# Editing an antibody against a RelE/ParE family toxin

An aspartate sits near the end of a helix in the target, its negative charge conspicuous among alanines and a leucine. Nearby, an N-terminal loop and a strand each present a glutamate. This surface belongs to a RelE/ParE family toxin from a type II toxin-antitoxin system of an unclassified Brevundimonas, and the binder is an antibody Fv.

Target sequence: MEIASIRHKALRQFAETGRSKGLPAALVGRLTNILAYIDAIATEDELLFPPNFGAHRLTGDRAGVWSLVLTRNWRLTFRVTPDLEIEDMDLEDYH

Starting antibody: VH: QVQLQESGPGLVAPSQSLSITCTVSGFKLFLYRINWVRQPPGKGLEWLGMIGILDITTYNSALKSRLSISKDNSKSQVFLKMNSLHTDDTARYYCARTRHGRFDYWGQGTTVTVSS VL: DIVLTQSPASLSASVGETVTITCRASGNINNYLAWYQQKQGKSPQLLVYYASKLADGVPSRFSGSGSGTQYSLKINSLQPDDFGSYYCQHQLGFTVTFGGGTKLEIK

Modelled complex:
Amino acid sequence: MEIASIRHKALRQFAETGRSKGLPAALVGRLTNILAYIDAIATEDELLFPPNFGAHRLTGDRAGVWSLVLTRNWRLTFRVTPDLEIEDMDLEDYH
Amino acid sequence: QVQLQESGPGLVAPSQSLSITCTVSGFKLFLYRINWVRQPPGKGLEWLGMIGILDITTYNSALKSRLSISKDNSKSQVFLKMNSLHTDDTARYYCARTRHGRFDYWGQGTTVTVSS
Amino acid sequence: DIVLTQSPASLSASVGETVTITCRASGNINNYLAWYQQKQGKSPQLLVYYASKLADGVPSRFSGSGSGTQYSLKINSLQPDDFGSYYCQHQLGFTVTFGGGTKLEIK
């Protein structure tokens, strides 16, 4: 699925240049693996296939937003459009 | 306007290396997967490999030992290199953009002839 | 790896006829199948994706169908501009597979 926009500045720079400045160093390896997987899949349901991603949709005011576990305190979040594009990709600190 | 354009050497001797450049415009290269596909004269399409986010690559297993794909996101360019050329590598070479597991935009292709 | 088998390998038909080209997958591909048209001397162009959805600007006389392992491209009321080659394609994970192609010649 195409990643059409990345909201988080340091994540966008990482995706564009490979430079990880501004990202928690502990996330870089996992972000690399998750971004590669998301880029390669063709369907929304494939987000659920890796058991270690902890992928789920949020509820309430954030209904329709996907959340993936990076670490105990960090989440990768995004929307999937009806055209199967990923928008508003962001890193969230759940400290 | 999404556009892809290949530029290659035309004629190459056997045992040498092939280098082709795909120049893209109308989209942010770093977000999209670009594929290389070739077509020998009068024959079908053969997928060679791809490069995607964070320069992650995958190759056709039959050709993997001879292929290298790289890119420069700042120049909007994708590069194909193939080593140890044979006359069977004579083909039209295309770059194409992936969208949802399918190729929505193709370059016009560049013909490479491998001949002494 | 998925193997795609197209049939027929070549086909001749007259303007105004209806033709059907088939693509068979070696395993279930869950409708993740695309069809491409390649006119002589030109690049391939996307016609159909997700087995049955028409790409933008494709005439409604083209239609895709199928499920599981069996898929078809149908061209109603052939026009002179429809001659060329047709390919099916699937992607599973990172691996891309093309069918062998079908050459359509207009009588």

Every structure and every change in binding described here comes from prediction, not from measurement. Numbering runs sequentially along each chain, making the aspartate Asp39. Antibody residues are marked heavy or light, and all others belong to the target. Each mutant is built on and compared with the best design so far, called the template.

## Heavy R99Y

Due to heavy R99Y, the predicted interaction is reinforced. In CDR-H3, heavy Arg99 forms a salt bridge with Glu85, rests against Glu2 and hydrogen-bonds to Glu2 through its own backbone. Tyrosine gives up the salt bridge and backbone bond, but lies against both glutamates and hydrogen-bonds to Glu85. Heavy Leu31 also gains contact with Ala4. A broad ring with a polar tip may fit here better than a flexible charged chain. This mutant becomes the template.

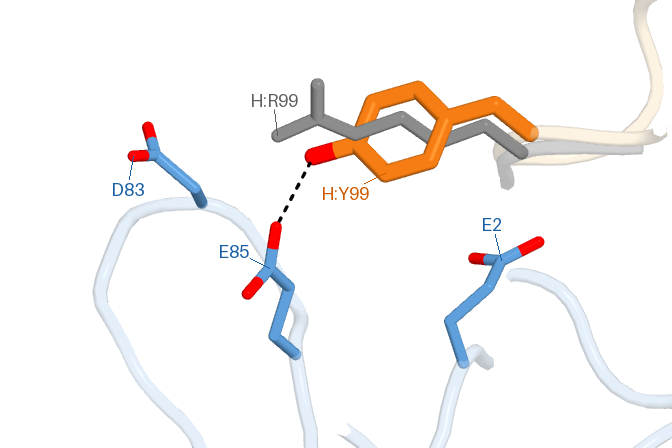
Heavy R99Y, with the old side chain gray, the new one orange, and target Glu2, Asp83 and Glu85 blue. These views use one predicted model apiece and draw its polar contacts as dashes; the text follows the consensus of the predictions, so the two can differ.

## Heavy R33N

With heavy R33N, the complex is expected to form less readily. Heavy Arg33, in CDR-H1, leans on Asp39 and hydrogen-bonds to its backbone. The shorter, neutral asparagine still hydrogen-bonds to Asp39 but loses the packing, and heavy Leu31 parts from Ala4. The new bond may not repay the cost of drawing an amide out of water. The template stays.

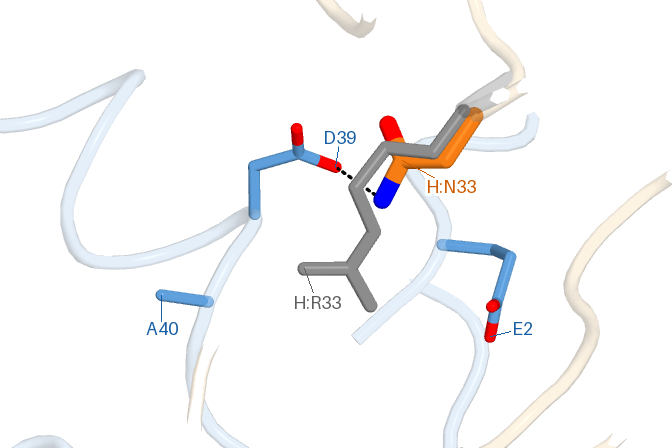
Heavy R33N beside target Glu2, Asp39 and Ala40.

## Heavy R33T

For predicted binding, heavy R33T is roughly neutral. Threonine only grazes Asp39, giving up arginine's hydrogen bond and packing, and heavy Leu31 again loses Ala4. Arginine's contacts therefore seem to bring little net benefit, and their loss alone cannot explain the asparagine result. The edit is not kept.

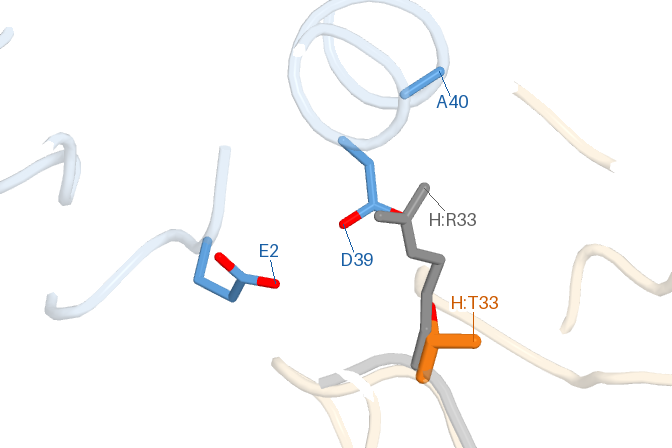
Heavy R33T with target Glu2, Asp39 and Ala40.

## Heavy R33K

The short version for heavy R33K: much better predicted binding. Lysine preserves arginine's contacts with Asp39 and adds salt bridges to Asp39 and Glu2. The backbone of heavy Ile53 also gains a hydrogen bond to Asp39, although heavy Leu31 loses Ala4 and Ile6.

Arginine is positive too, so charge alone is not the explanation. Lysine's compact ammonium group probably sits among the carboxylates more easily than a wide guanidinium group does. This mutant is the new template.

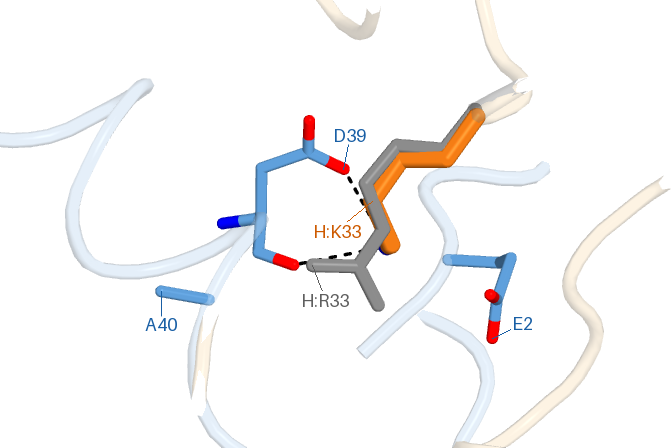
Heavy R33K near target Glu2, Asp39 and Ala40.

## Heavy G101Q

Heavy G101Q reinforces the modelled interaction. Heavy Gly101, in CDR-H3, has no side chain and no lasting contact with the target, whereas glutamine reaches Ala42 in the loop after the helix. Covering this small nonpolar residue plausibly supplies the gain. The edit joins the template.

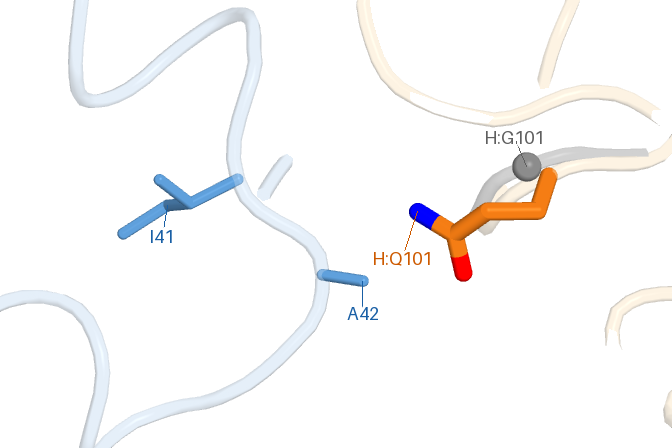
Heavy G101Q beside target Ile41 and Ala42.

## Light F94V

After light F94V, the complex is predicted to form about as readily. The ring of light Phe94, in CDR-L3, lies against Asp39 and Ala40, while the smaller valine makes no consistent contact. That packing appears to contribute little. The template is unchanged.

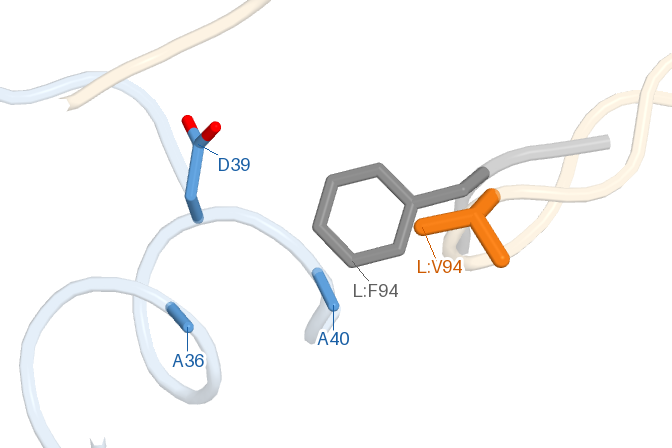
Light F94V with target Ala36, Asp39 and Ala40.

## Heavy I53R

For computed binding, heavy I53R is strongly detrimental. Heavy Ile53, in CDR-H2, nestles against Leu35 and Asp39, and its backbone hydrogen-bonds to Asp39. Arginine loses that bond and the Leu35 contact. Instead it forms salt bridges with Glu2 and Asp39, bonds to the Met1 backbone and touches Ile3 and Asp39.

Around it, heavy Lys33 loses its salt bridge and packing with Asp39, and Glu2 trades packing with heavy Tyr32 for heavy His100. The new charge probably competes with the lysine while sacrificing a hydrophobic fit. Isoleucine stays.

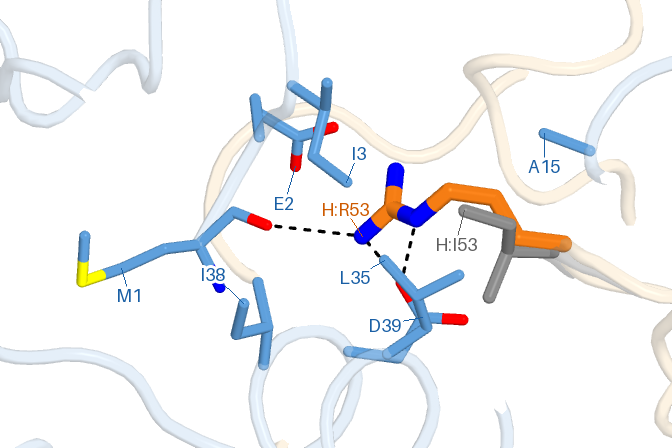
Heavy I53R among target Met1, Glu2, Ile3, Leu35 and Asp39.

## Heavy G52A

In short, heavy G52A is expected to leave binding about the same. At this CDR-H2 position, glycine and alanine both merely brush Asp39. Neighbouring heavy Ile53 loses its Leu35 contact and its backbone bond to Asp39, and the contacts do not explain why this costs so little. The template keeps glycine.

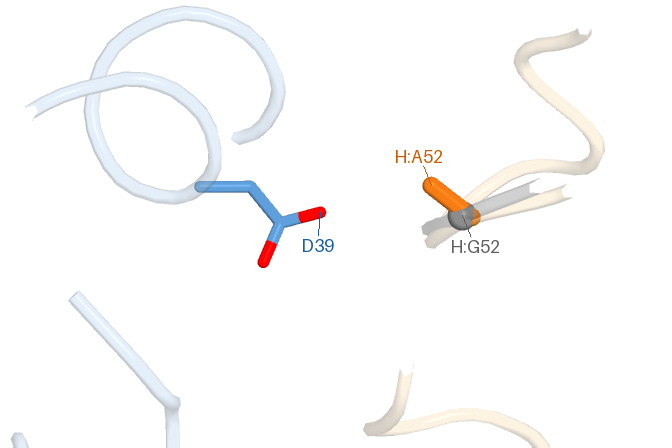
Heavy G52A beside target Asp39.

## Light L92F

Light L92F leaves the predicted interaction essentially undisturbed. Light Leu92, in CDR-L3, hardly reaches Ala42, while phenylalanine settles against it. Heavy Gln101 already touches this alanine, perhaps leaving little surface to bury. The edit is not carried forward.

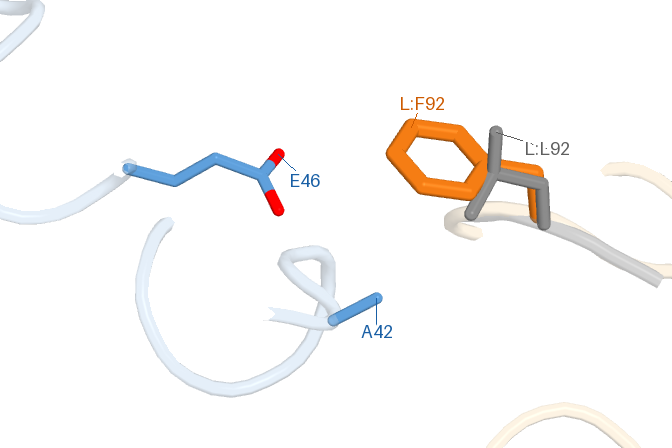
Light L92F with target Ala42 and Glu46.

## Heavy F30Y

With heavy F30Y, the modelled complex forms about as readily. Heavy Phe30, in CDR-H1, lies across Arg12, Ala15 and Glu16. Tyrosine loses Arg12 but keeps the others, and its hydroxyl gains no hydrogen bond to the target. The shared ring seems sufficient, and the template retains phenylalanine.

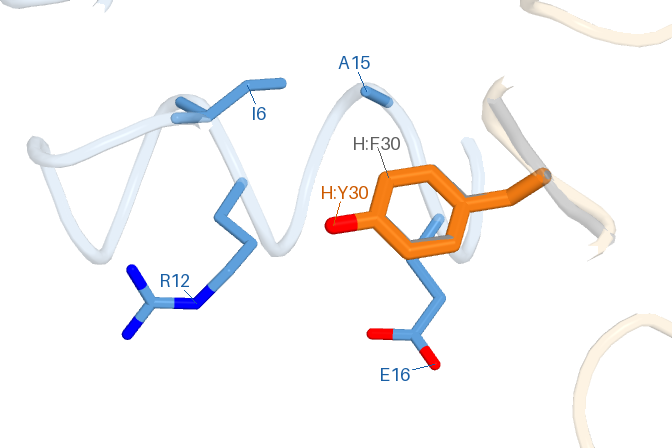
Heavy F30Y near target Ile6, Arg12, Ala15 and Glu16.

## Light F94L

For binding to the target, light F94L is predicted to be neutral. Leucine retains phenylalanine's contact with Ala40 but not with Asp39. It fares much like valine, which holds neither, so the Ala40 contact also looks dispensable. The template stands.

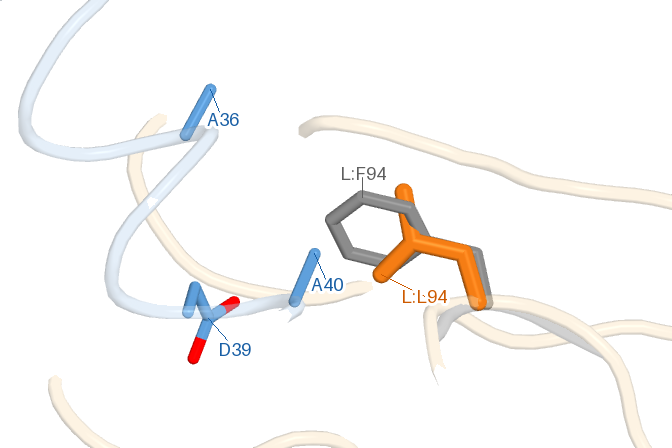
Light F94L beside target Ala36, Asp39 and Ala40.

## Light F94M

The short prediction for light F94M: likely no change in binding. Methionine is long and nonpolar but flexible, and it replaces the ring's contacts at Asp39 and Ala40 with nothing persistent. Hydrophobic reach seems to matter little here, and the edit is set aside.

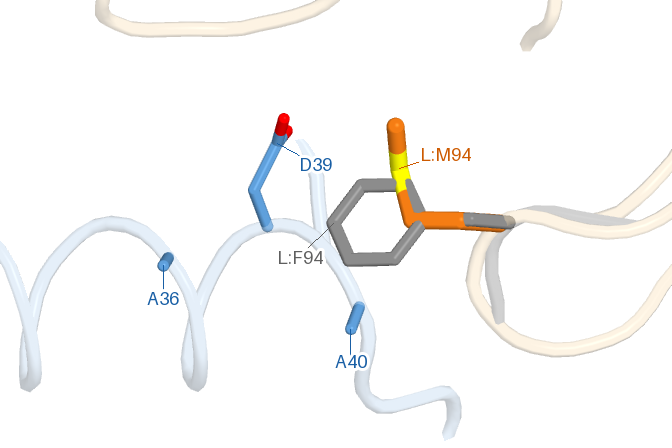
Light F94M near target Ala36, Asp39 and Ala40.

## Heavy H100F

Due to heavy H100F, the computed interaction is severely undermined. The side chain of heavy His100, in CDR-H3, hydrogen-bonds to Glu2 and the Asp83 backbone while resting on Leu84. Phenylalanine keeps a separate bond from its own backbone to Glu2 and touches Glu2, Leu84 and Glu85, but its ring cannot replace the imidazole's bonds. Heavy Tyr32 also loses Glu2. Wider packing apparently cannot compensate for leaving polar groups unpartnered. Histidine stays.

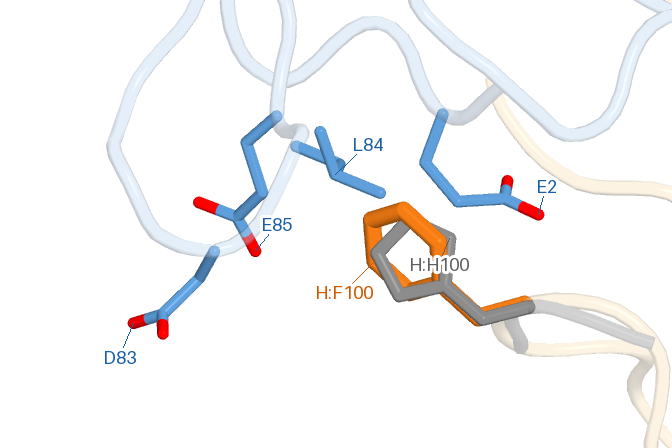
Heavy H100F among target Glu2, Asp83, Leu84 and Glu85.

## Light F94Q

Following light F94Q, the complex is expected to form about as readily. Polar glutamine abandons the ring's contacts with Asp39 and Ala40 and finds no stable partner. Asp39 also loses its salt bridge to heavy Lys33 and its bond to the heavy Ile53 backbone, so the contacts leave the neutral result unexplained. The template is retained.

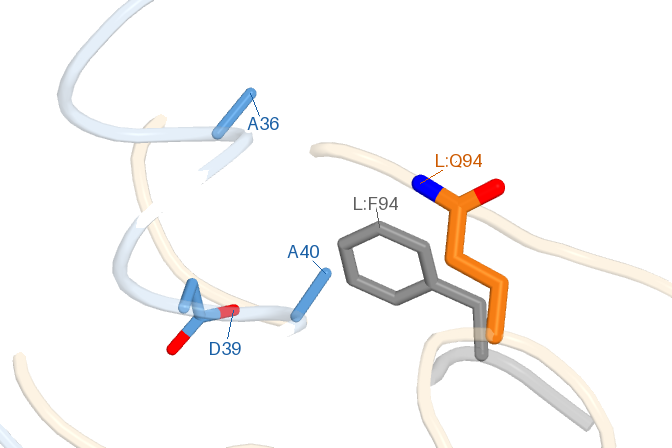
Light F94Q with target Ala36, Asp39 and Ala40.

## Heavy T98Y

For modelled binding, heavy T98Y is detrimental. Heavy Thr98, in CDR-H3, only skims Glu2. Tyrosine presses against it without adding a hydrogen bond, and light Phe94 loses Asp39. The bulky ring may crowd its neighbours or shield the carboxylate from water. Threonine remains.

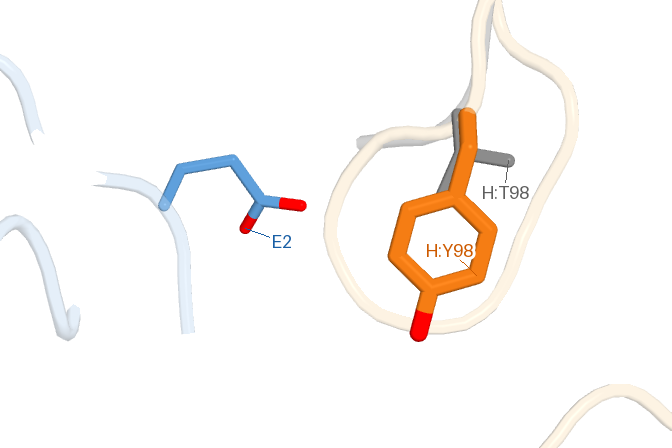
Heavy T98Y beside target Glu2.

## Heavy Q101Y

The short version for heavy Q101Y: worse predicted binding. Glutamine and tyrosine both rest on Ala42, so the contacts do not account for the difference. Since glutamine also outperforms glycine, the position may favor reach without rigid bulk. The template keeps glutamine.

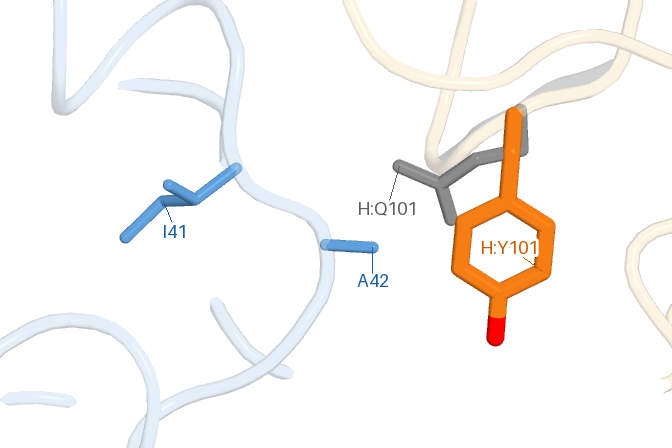
Heavy Q101Y with target Ile41 and Ala42.

## Heavy R33K + R99Y + G101Q

The best design overall carries heavy R33K + R99Y + G101Q and an unchanged light chain. It is predicted to bind far better than the starting antibody, and its interface is modelled with confidence.

Final antibody: VH: QVQLQESGPGLVAPSQSLSITCTVSGFKLFLYKINWVRQPPGKGLEWLGMIGILDITTYNSALKSRLSISKDNSKSQVFLKMNSLHTDDTARYYCARTYHQRFDYWGQGTTVTVSS VL: DIVLTQSPASLSASVGETVTITCRASGNINNYLAWYQQKQGKSPQLLVYYASKLADGVPSRFSGSGSGTQYSLKINSLQPDDFGSYYCQHQLGFTVTFGGGTKLEIK

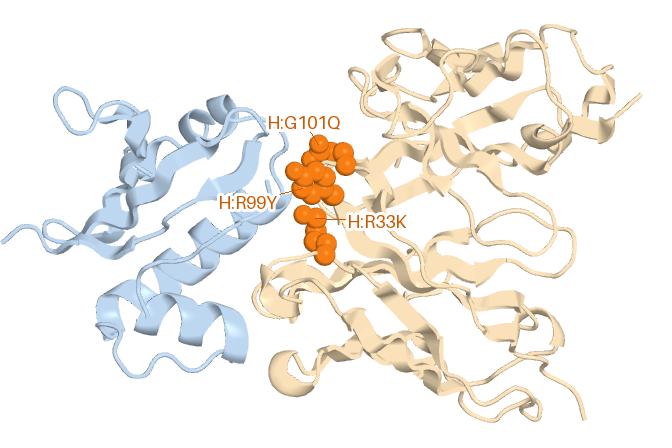
The final complex, with the target pale blue, the antibody pale orange and the side chains of heavy R33K + R99Y + G101Q as orange spheres.

## What this target wants from a binder

The predictions favor well-placed polar partners for the target's acidic residues. Asp39 is best served by lysine at heavy 33, whose salt bridge to it persists in the final model, although the one to Glu2 does not. Near Glu2, Asp83 and Glu85, they favor rings that can hydrogen-bond: tyrosine at heavy 99 and especially histidine at heavy 100. Opposite Ala42, a flexible, medium-sized glutamine does best at heavy 101.

Nonpolar side chains cover the helical surface. Either phenylalanine or tyrosine serves at heavy 30, and heavy Ile53 meets Leu35. Heavy Leu54 and heavy Ile56 extend this patch, though no mutant tests them. Light 92 and light 94 tolerate every replacement tried without predicted gain.

The predictions argue against asparagine at heavy 33, a competing positive charge at heavy 53, a purely hydrocarbon ring at heavy 100, and bulky tyrosines at heavy 98 or heavy 101.